# Antibody changes against a copper chaperone from Alsobacter soli

The target, a copper chaperone from Alsobacter soli or one domain of it: MRAYDLGPTGDRRGEKALEDALRASLPGDVPVGIDLQHGEVRVGSDADPQVLVFAIESAGYPVTSVEEIRS

The starting antibody Fv, numbered sequentially along each chain: VH: QVHLQQSGAELLRPGTSVKMSCKASGYTFTDYRIGWTKQRPGHGLEWIGDILPEYGIANYNEKFKGKATLTADKSSSTAYMQFSSLTSEDSAIYYCARRPIGLLNSEYAEYWGQGTSVTVSS VL: DIILTQDELSNPVTSGESVSISCRSSKSLDNGLISNRINWFLQRPGQSPQLLIYLLSNRASGVSDRFSGSGSGTDFTLEISRVKAEDVGVYYCQQYRPMSITFGGGTKLEIK

The two are predicted to dock like this:
Amino acid sequence: MRAYDLGPTGDRRGEKALEDALRASLPGDVPVGIDLQHGEVRVGSDADPQVLVFAIESAGYPVTSVEEIRS
Amino acid sequence: QVHLQQSGAELLRPGTSVKMSCKASGYTFTDYRIGWTKQRPGHGLEWIGDILPEYGIANYNEKFKGKATLTADKSSSTAYMQFSSLTSEDSAIYYCARRPIGLLNSEYAEYWGQGTSVTVSS
Amino acid sequence: DIILTQDELSNPVTSGESVSISCRSSKSLDNGLISNRINWFLQRPGQSPQLLIYLLSNRASGVSDRFSGSGSGTDFTLEISRVKAEDVGVYYCQQYRPMSITFGGGTKLEIK
């Protein structure tokens, strides 16, 4: 599992864009947790970080770090 | 056929504002970003910002925050950029370009408009 | 912020020669998050920029295989083999993150 730490954004409309971008970038059964209150996206697969960083940033959320998380 | 048609040249006085347009055709307007780039003679290319027309969300180069405003009208497939408080440094050619939203598109491509020339006279 | 520096070519290029255009980044573009997102554009005289290479080394649709991109970290190169008159113009490298796009200053290619 990977956690993608997000930088600040001022535009709350970005949440829908982020959800849509992540769904488009992942198989439908991959667990995804979005926690904008703490600025984090968690992805339950080994999906390519390059693809996910691009998708998250395209939705208006800068990615500041990517961390491996043991479940 | 993808096409971006930009509005015509502008001659403006300092301290005024300008709003230029970028009309898209030949594709689904809401499926792509529209980016804006400034080109001054001798200064190369400078990114201003991008807009996601589906959501109305814009991301700006920090240098242009408060200066540029990006909007989009889904019903007319047209993106707009407005500059405020014009100075002679704003004299440039401004390009719009269609940019992909994701990396998984095997047809990664950018299409650029023809440019809008802005001249701010003293 | 990331600054991209492109060197000038010292002389006009003879038609049919190969040329290398360099792009150097002030910070590594391979930083544990993403790897080497460099695009290359050609702007021919009087025209809009045209994408040639995306994401380091992938040719855009319809772009001649005479163009190839390479590099890593801070040093990136566009190679143009068998240069033709239609290759005349200014070449820009671009660092591409959707929220942070930076262009190099450009490298002018002229044919003697």
């Amino acid at each position: 599992m990977r956690a993608y730490d997000l930088g600040p954004t001022g535009d709350r409309r970005g949440e829908k864009a982020l959800e849509d971008a992540l769904r488009a970038s992942l198989p439908g059964d991959v667990p995804v947790g979005i926690d904008l209150q703490h600025g984090e996206v968690r992805v339950g697969s080994d999906a390519d970080p390059q693809v996910l960083v691009f998708a998250i940033e395209s939705a208006g959320y800068p990615v500041t770090s990517v961390e491996e998380i043991r479940s | 056929q993808v096409h971006l048609q930009q509005s015509g040249a502008e001659l403006l006085r300092p301290g005024t504002s300008v709003k230029m347009s970028c009309k898209a055709s030949g594709y689904t307007f809401t499926d792509y970003r529209i980016g804006w780039t400034k080109q001054r003679p001798g200064h190369g290319l400078e990114w201003i910002g991008d807009i996601l027309p589906e959501y109305g969300i814009a991301n700006y180069n920090e240098k242009f925050k408060g200066k540029a405003t990006l909007t989009a009208d889904k019903s007319s497939s047209t993106a707009y950029m407005q500059f405020s408080s014009l100075t002679s440094e704003d004299s440039a050619i401004y390009y719009c370009a269609r940019r992909p939203i994701g990396l998984l598109n095997s047809e990664y491509a950018e299409y650029w408009g023809q440019g809008t020339s802005v001249t701010v006279s003293s | 912020d990331i600054i991209l520096t492109q060197d000038e070519l010292s002389n006009p290029v003879t038609s049919g020669e190969s040329v290398s255009i360099s792009c150097r980044s002030s910070k590594s573009l391979d930083n544990g998050l993403i790897s080497n997102r460099i695009n290359w554009f050609l702007q021919r005289p009087g025209q809009s920029p045209q994408l040639l290479i995306y994401l380091l080394s992938n040719r855009a649709s319809g772009v001649s295989d005479r163009f190839s991109g390479s590099g890593s970290g801070t040093d990136f190169t566009l190679e143009i083999s068998r240069v033709k008159a239609e290759d005349v113009g200014v070449y820009y490298c671009q660092q591409y993150r959707p929220m942070s796009i930076t262009f190099g200053g450009g490298t002018k290619l002229e044919i003697k």

All structures and binding changes here are computed predictions, unconfirmed by measurement.

## Round 1

Heavy Ile57 in CDR-H2 rests against target Arg13, and the backbone of heavy Ile101 in CDR-H3 hydrogen-bonds to target Ser58. Would you expect heavy I57K with I101V to destabilise the complex?

Yes, it is likely destabilised severely, and no reliable binding pose emerges. Lysine may be repelled by Arg13, though neither change is tested alone.

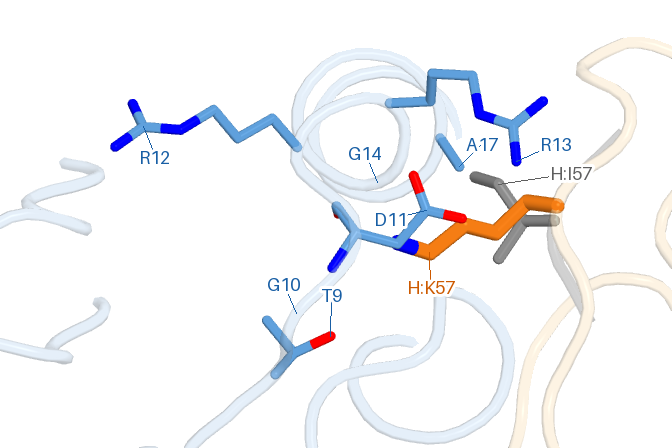
Heavy I57K overlaid on the earlier pose near target Asp11 and Arg13, with the old side chain gray, the new one orange and target residues blue. Dashes in these pictures mark polar contacts in a single prediction; the text goes by what most predictions agree on, which may be fewer bonds.

## Round 2

Heavy Leu103 touches target Val51 and Phe54, heavy Leu104 touches target Ser25 and Val51, and light Tyr96 lies against Phe54. How do heavy L103E and L104V with light Y96Q change binding?

They erode predicted binding and leave the pose uncertain. A charge, a shorter side chain and a lost ring probably suit this hydrophobic patch poorly.

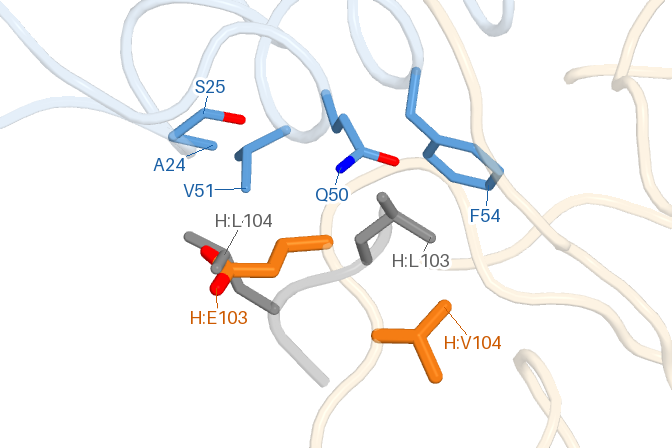
Heavy L103E and L104V near target Ser25, Val51 and Phe54.

## Round 3

Heavy Ile101 and light Ser35, in CDR-L1, make backbone hydrogen bonds to target Ser58 and Gln50 respectively. Is heavy I101T with light S35F likely to strengthen binding?

Yes, likely, and both are kept. Phe35 retains its bond and also packs against Gln50, as does heavy Leu103 now. Thr101 gives up its bond and only grazes target Phe54. Added packing may outweigh this and other lost contacts, but the credit belongs to the pair.

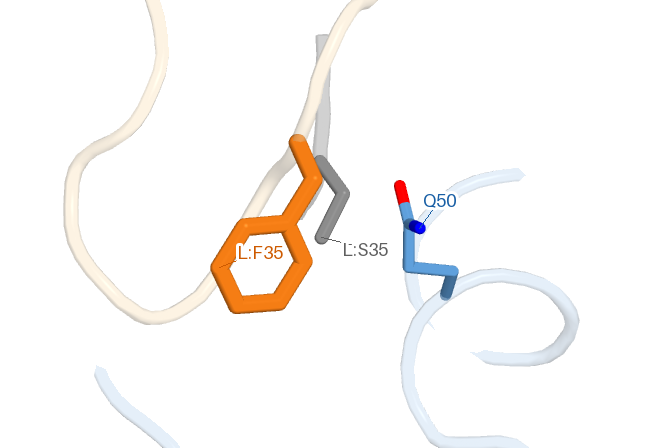
Light S35F beside target Gln50.

## Round 4

Heavy Tyr55 in CDR-H2 lies on target Lys16 and Ala17 and hydrogen-bonds to Asp20 of the same helix, while heavy Thr101 grazes target Phe54. Would heavy Y55I with T101L be an upgrade?

No, a large predicted downgrade, without a dependable pose. Isoleucine lacks both the flat ring and the hydroxyl, which could explain the loss, although Leu101 may contribute.

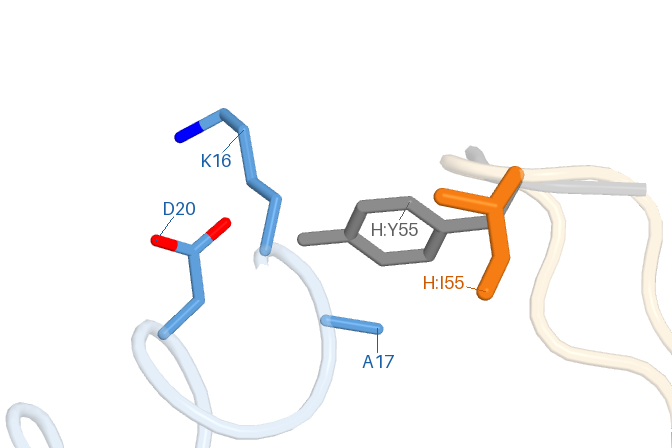
Heavy Y55I near target Lys16, Ala17 and Asp20.

## Round 5

Heavy Thr101 still skims target Phe54, and light Met99 in CDR-L3 contacts target Glu57 and Gly60. With heavy T101I and light M99W, does the variant bind less or more avidly than the best design so far?

Much less avidly, by prediction. Ile101 regains the backbone bond to target Ser58. Trp99 meets Gly60 and Pro62 but leaves Glu57, and heavy Leu103 loses target Gln50. The bulky indole may fit this loop badly, though the reversal at 101 could also cost something.

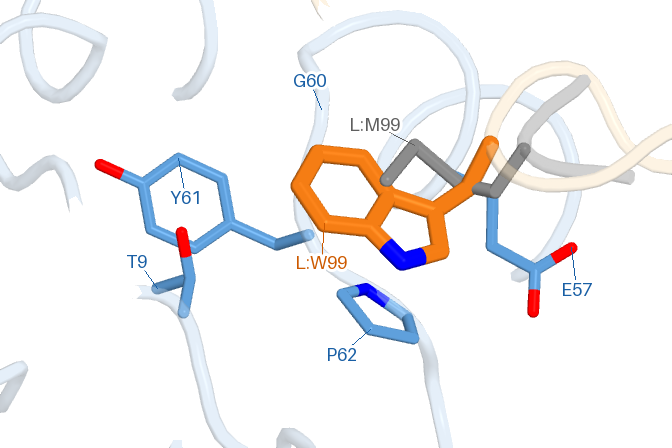
Light M99W near target Glu57, Gly60 and Pro62.

## Round 6

Light Pro98 in CDR-L3 nestles against target Phe54, Glu57 and Ser58. Does light P98N retain, exceed or fall short of the binding of the best design so far?

It is predicted to fall far short, and the model cannot place it confidently. This single change suggests that proline matters, probably because its ring both stiffens the loop and fits the helix surface.

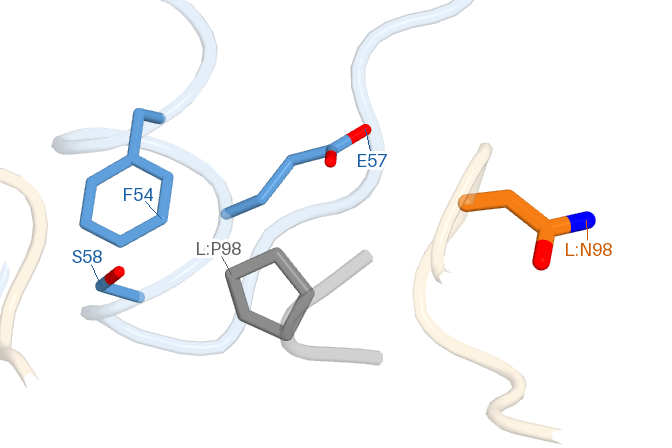
Light P98N overlaid on the earlier pose near target Phe54, Glu57 and Ser58.

## Round 7

Heavy Tyr55 engages target Lys16, Ala17 and Asp20. Heavy Ile57 now only brushes target Arg13 and Gly14, as heavy Thr101 does Phe54. Would you expect heavy Y55R, I57M and T101V to destabilise the complex?

Yes, likely by a lot, and the pose is unresolved. Arginine could in principle pair with Asp20, but it removes the ring and brings positive charge near Lys16. The other changes may share the blame.

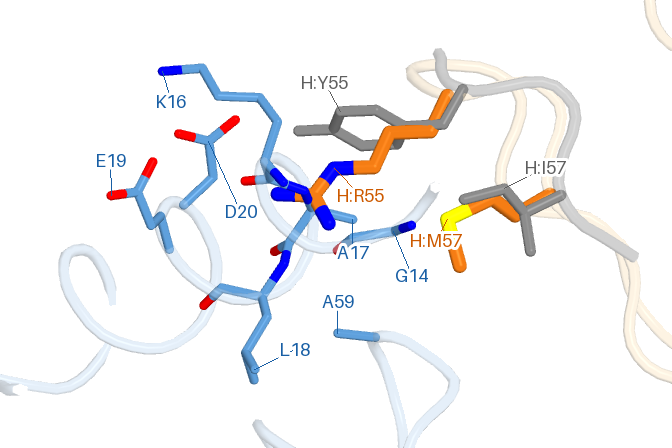
Heavy Y55R and I57M overlaid on the earlier pose near target Gly14, Lys16 and Asp20.

## Round 8

Light Leu33 in CDR-L1 touches target Val63 and Val66. What does light L33F do to binding?

It boosts predicted binding and is carried forward. Phe33 spans target Val53, Val63, Thr64, Ser65 and Val66. The broader ring seems to cover this valine-rich surface between helix and strand well enough to offset a lost salt bridge from light Arg37 to target Glu57.

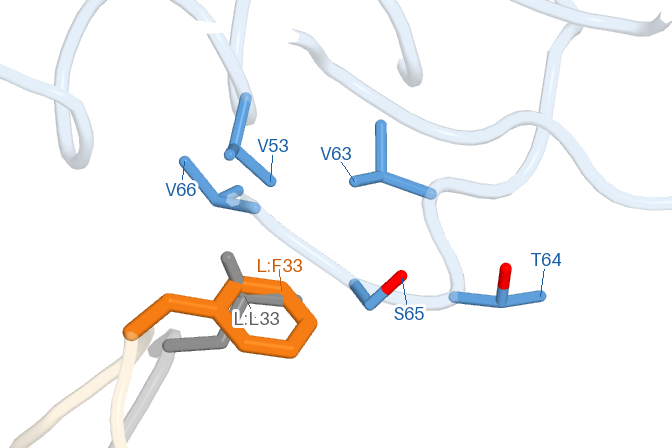
Light L33F near target Val53 and Val63 through Val66.

## Round 9

The backbone of heavy Gly56 bonds to target Arg13 in the current model, heavy Gly102 skims target Phe54, and light Phe33 covers the valine patch. Are heavy G56R and G102Y with light F33Y likely to strengthen binding?

No, they probably weaken it. Arg56 loses the bond, while Tyr102 reaches target Ala21 and Ala24. Tyr33 hydrogen-bonds to target Glu68 and touches Pro49, but keeps only Val66 of the old patch. Its hydroxyl may draw the ring away, and replacing glycines may strain the loops.

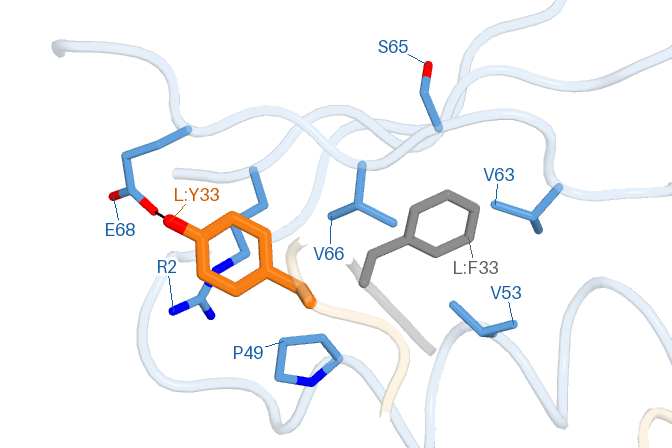
Light F33Y near target Pro49, Val53, Val66 and Glu68.

## Round 10

Heavy Ile57 now contacts target Asp11 and Arg13, heavy Tyr108 grazes target Phe54, and light Met99 touches target Glu57, Gly60 and Pro62. Suppose someone swapped in heavy I57T and Y108F with light M99T: would that be an upgrade?

Yes, a predicted upgrade, and all three stay. Thr57 and Phe108 keep the old contacts, and Thr99 adds target Tyr61. Heavy Ala58 and Asn59 gain hydrogen bonds to target Asp11 and the Gly60 backbone respectively, and heavy Tyr55 now packs against target Asp20. Compact threonines may let the loops settle closer, though no change is isolated.

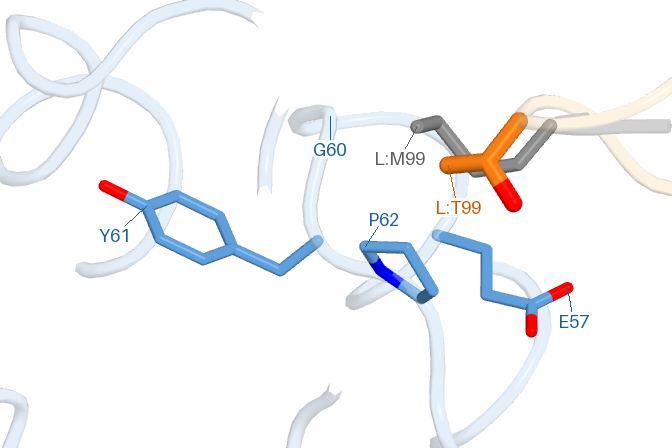
Light M99T near target Glu57, Gly60, Tyr61 and Pro62.

## Round 11

Heavy Leu103 sits against target Gln50 and Phe54, and light Pro98 against target Phe54, Glu57 and Ser58. Does the heavy L103I, light P98V variant bind less or more avidly than the best design so far?

It is expected to bind far less avidly, with no trustworthy pose. Both replacements are hydrophobic, so shape may be the problem. Losing proline is a plausible cause, given round 6.

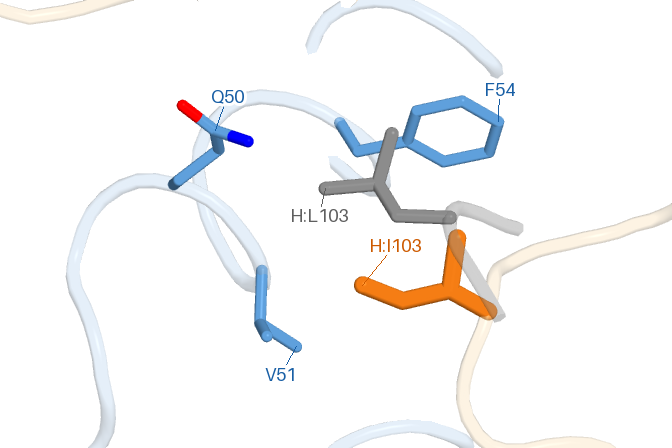
Heavy L103I near target Gln50, Val51 and Phe54.

## Round 12

Heavy Thr101 lies just within reach of target Phe54. Light Arg97 forms a salt bridge with target Glu57 and a hydrogen bond to the Val63 backbone. Does heavy T101Y with light R97Y retain, exceed or fall short of current binding?

Predicted binding falls far short, and the placement is uncertain. Tyrosine cannot replace the salt bridge, and a ring at 101 may crowd the interface.

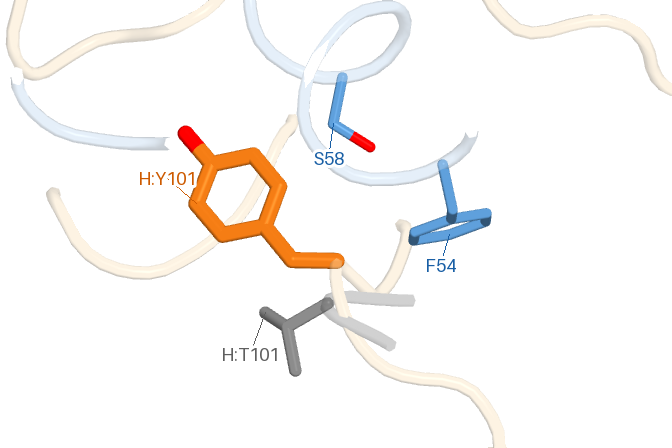
Heavy T101Y overlaid on the earlier pose near target Phe54 and Ser58.

## Round 13

Heavy Tyr55 covers target Lys16, Ala17 and Asp20 and hydrogen-bonds to the last. Would you expect heavy Y55W to destabilise the complex?

Yes, the predicted destabilisation is large. Trp55 keeps all those contacts, so they do not explain it. However, heavy Leu52 loses target Ala59 and heavy Asn59 loses its bond to target Gly60, suggesting that the larger ring shifts CDR-H2.

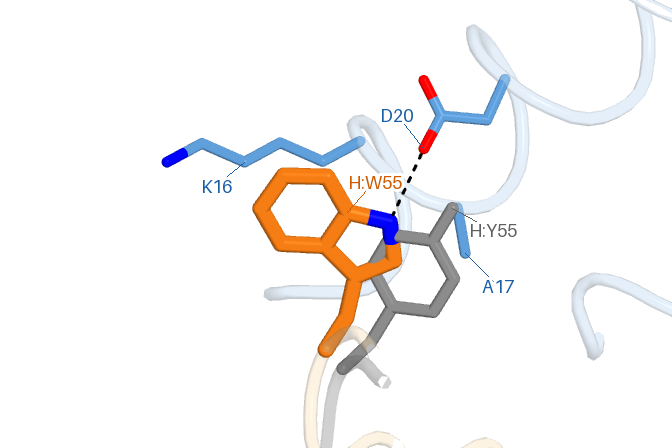
Heavy Y55W near target Lys16, Ala17 and Asp20.

## Round 14

Heavy Tyr55 holds the same three helix residues, while heavy Asn59 touches target Gly60 and bonds to its backbone. How do heavy Y55L and N59S change binding?

They sharply erode predicted binding. Leu55 reaches only target Ala17, Ser59 hardly meets Gly60, and neighbouring heavy residues lose contacts with target Asp11 and Arg13. Leucine cannot bond to Asp20, and serine is probably too short to replace asparagine.

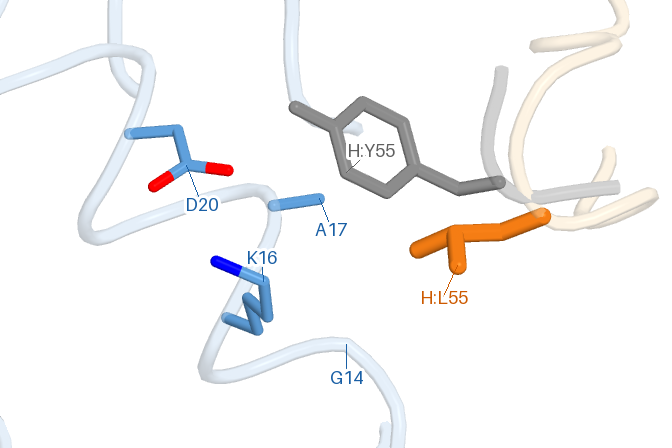
Heavy Y55L near target Lys16, Ala17 and Asp20.

## Round 15

Light Ile34 rests on target Val53, and light Thr99 on target Glu57 and Gly60 through Pro62. Is light I34D with T99Y likely to strengthen binding?

No, it probably weakens it greatly, and no convincing pose is found. Aspartate would put charge against a valine, while tyrosine may be too bulky at 99, as tryptophan may have been.

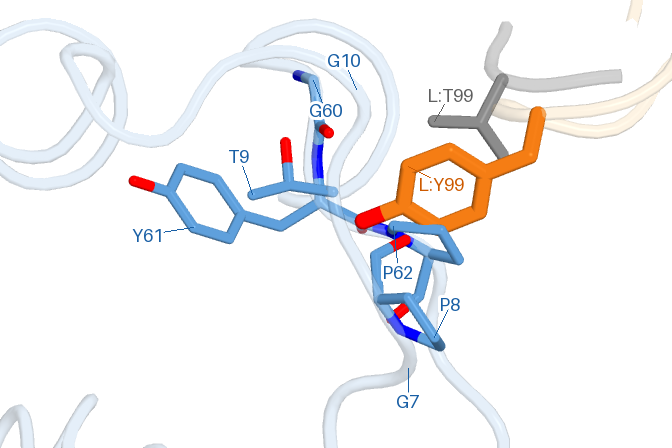
Light T99Y overlaid on the earlier pose near target Gly60, Tyr61 and Pro62.

## What the predictions favor

The best design overall comes from round 10 and carries heavy I57T, I101T and Y108F with light L33F, S35F and M99T. It has a confidently modelled interface and is predicted to bind far better than the start.

Its sequence: VH: QVHLQQSGAELLRPGTSVKMSCKASGYTFTDYRIGWTKQRPGHGLEWIGDILPEYGTANYNEKFKGKATLTADKSSSTAYMQFSSLTSEDSAIYYCARRPTGLLNSEFAEYWGQGTSVTVSS VL: DIILTQDELSNPVTSGESVSISCRSSKSLDNGFIFNRINWFLQRPGQSPQLLIYLLSNRASGVSDRFSGSGSGTDFTLEISRVKAEDVGVYYCQQYRPTSITFGGGTKLEIK

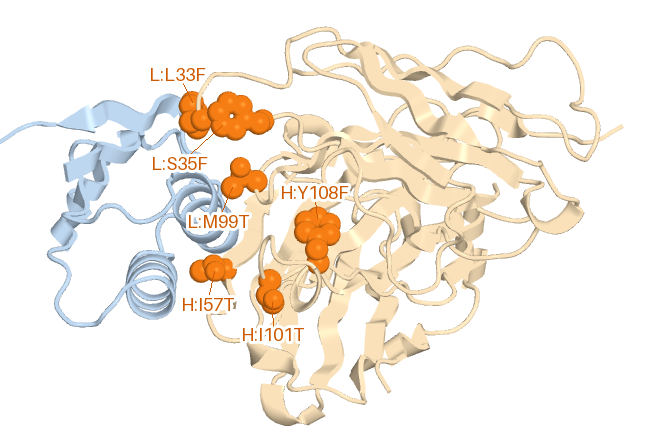
The final complex, with the target pale blue, the binder pale orange and side chains that differ from the start as orange spheres.

The predictions favor hydrophobic cover for the target helix bearing Gln50, Val53 and Phe54, supplied by heavy Leu103 and light Ile34, Phe35, Tyr96 and Pro98. Phenylalanine at light 33 extends that cover to target Val63 through Val66. Single changes support Phe33, Pro98 and heavy Tyr55 most directly, while the other preferences rest on combined changes.

Around this core, the models favor light Arg97 opposite target Glu57, heavy Tyr55 at target Asp20 and heavy Asn59 at the target Gly60 backbone. Compact residues at heavy 56 and 57 and light 99 appear to suit the target's loops.

The predictions argue against replacing light Pro98 or heavy Tyr55, even with tryptophan at 55. More tentatively, they discourage acidic side chains on the hydrophobic patch, positive ones near target Arg13, and large rings at light 99.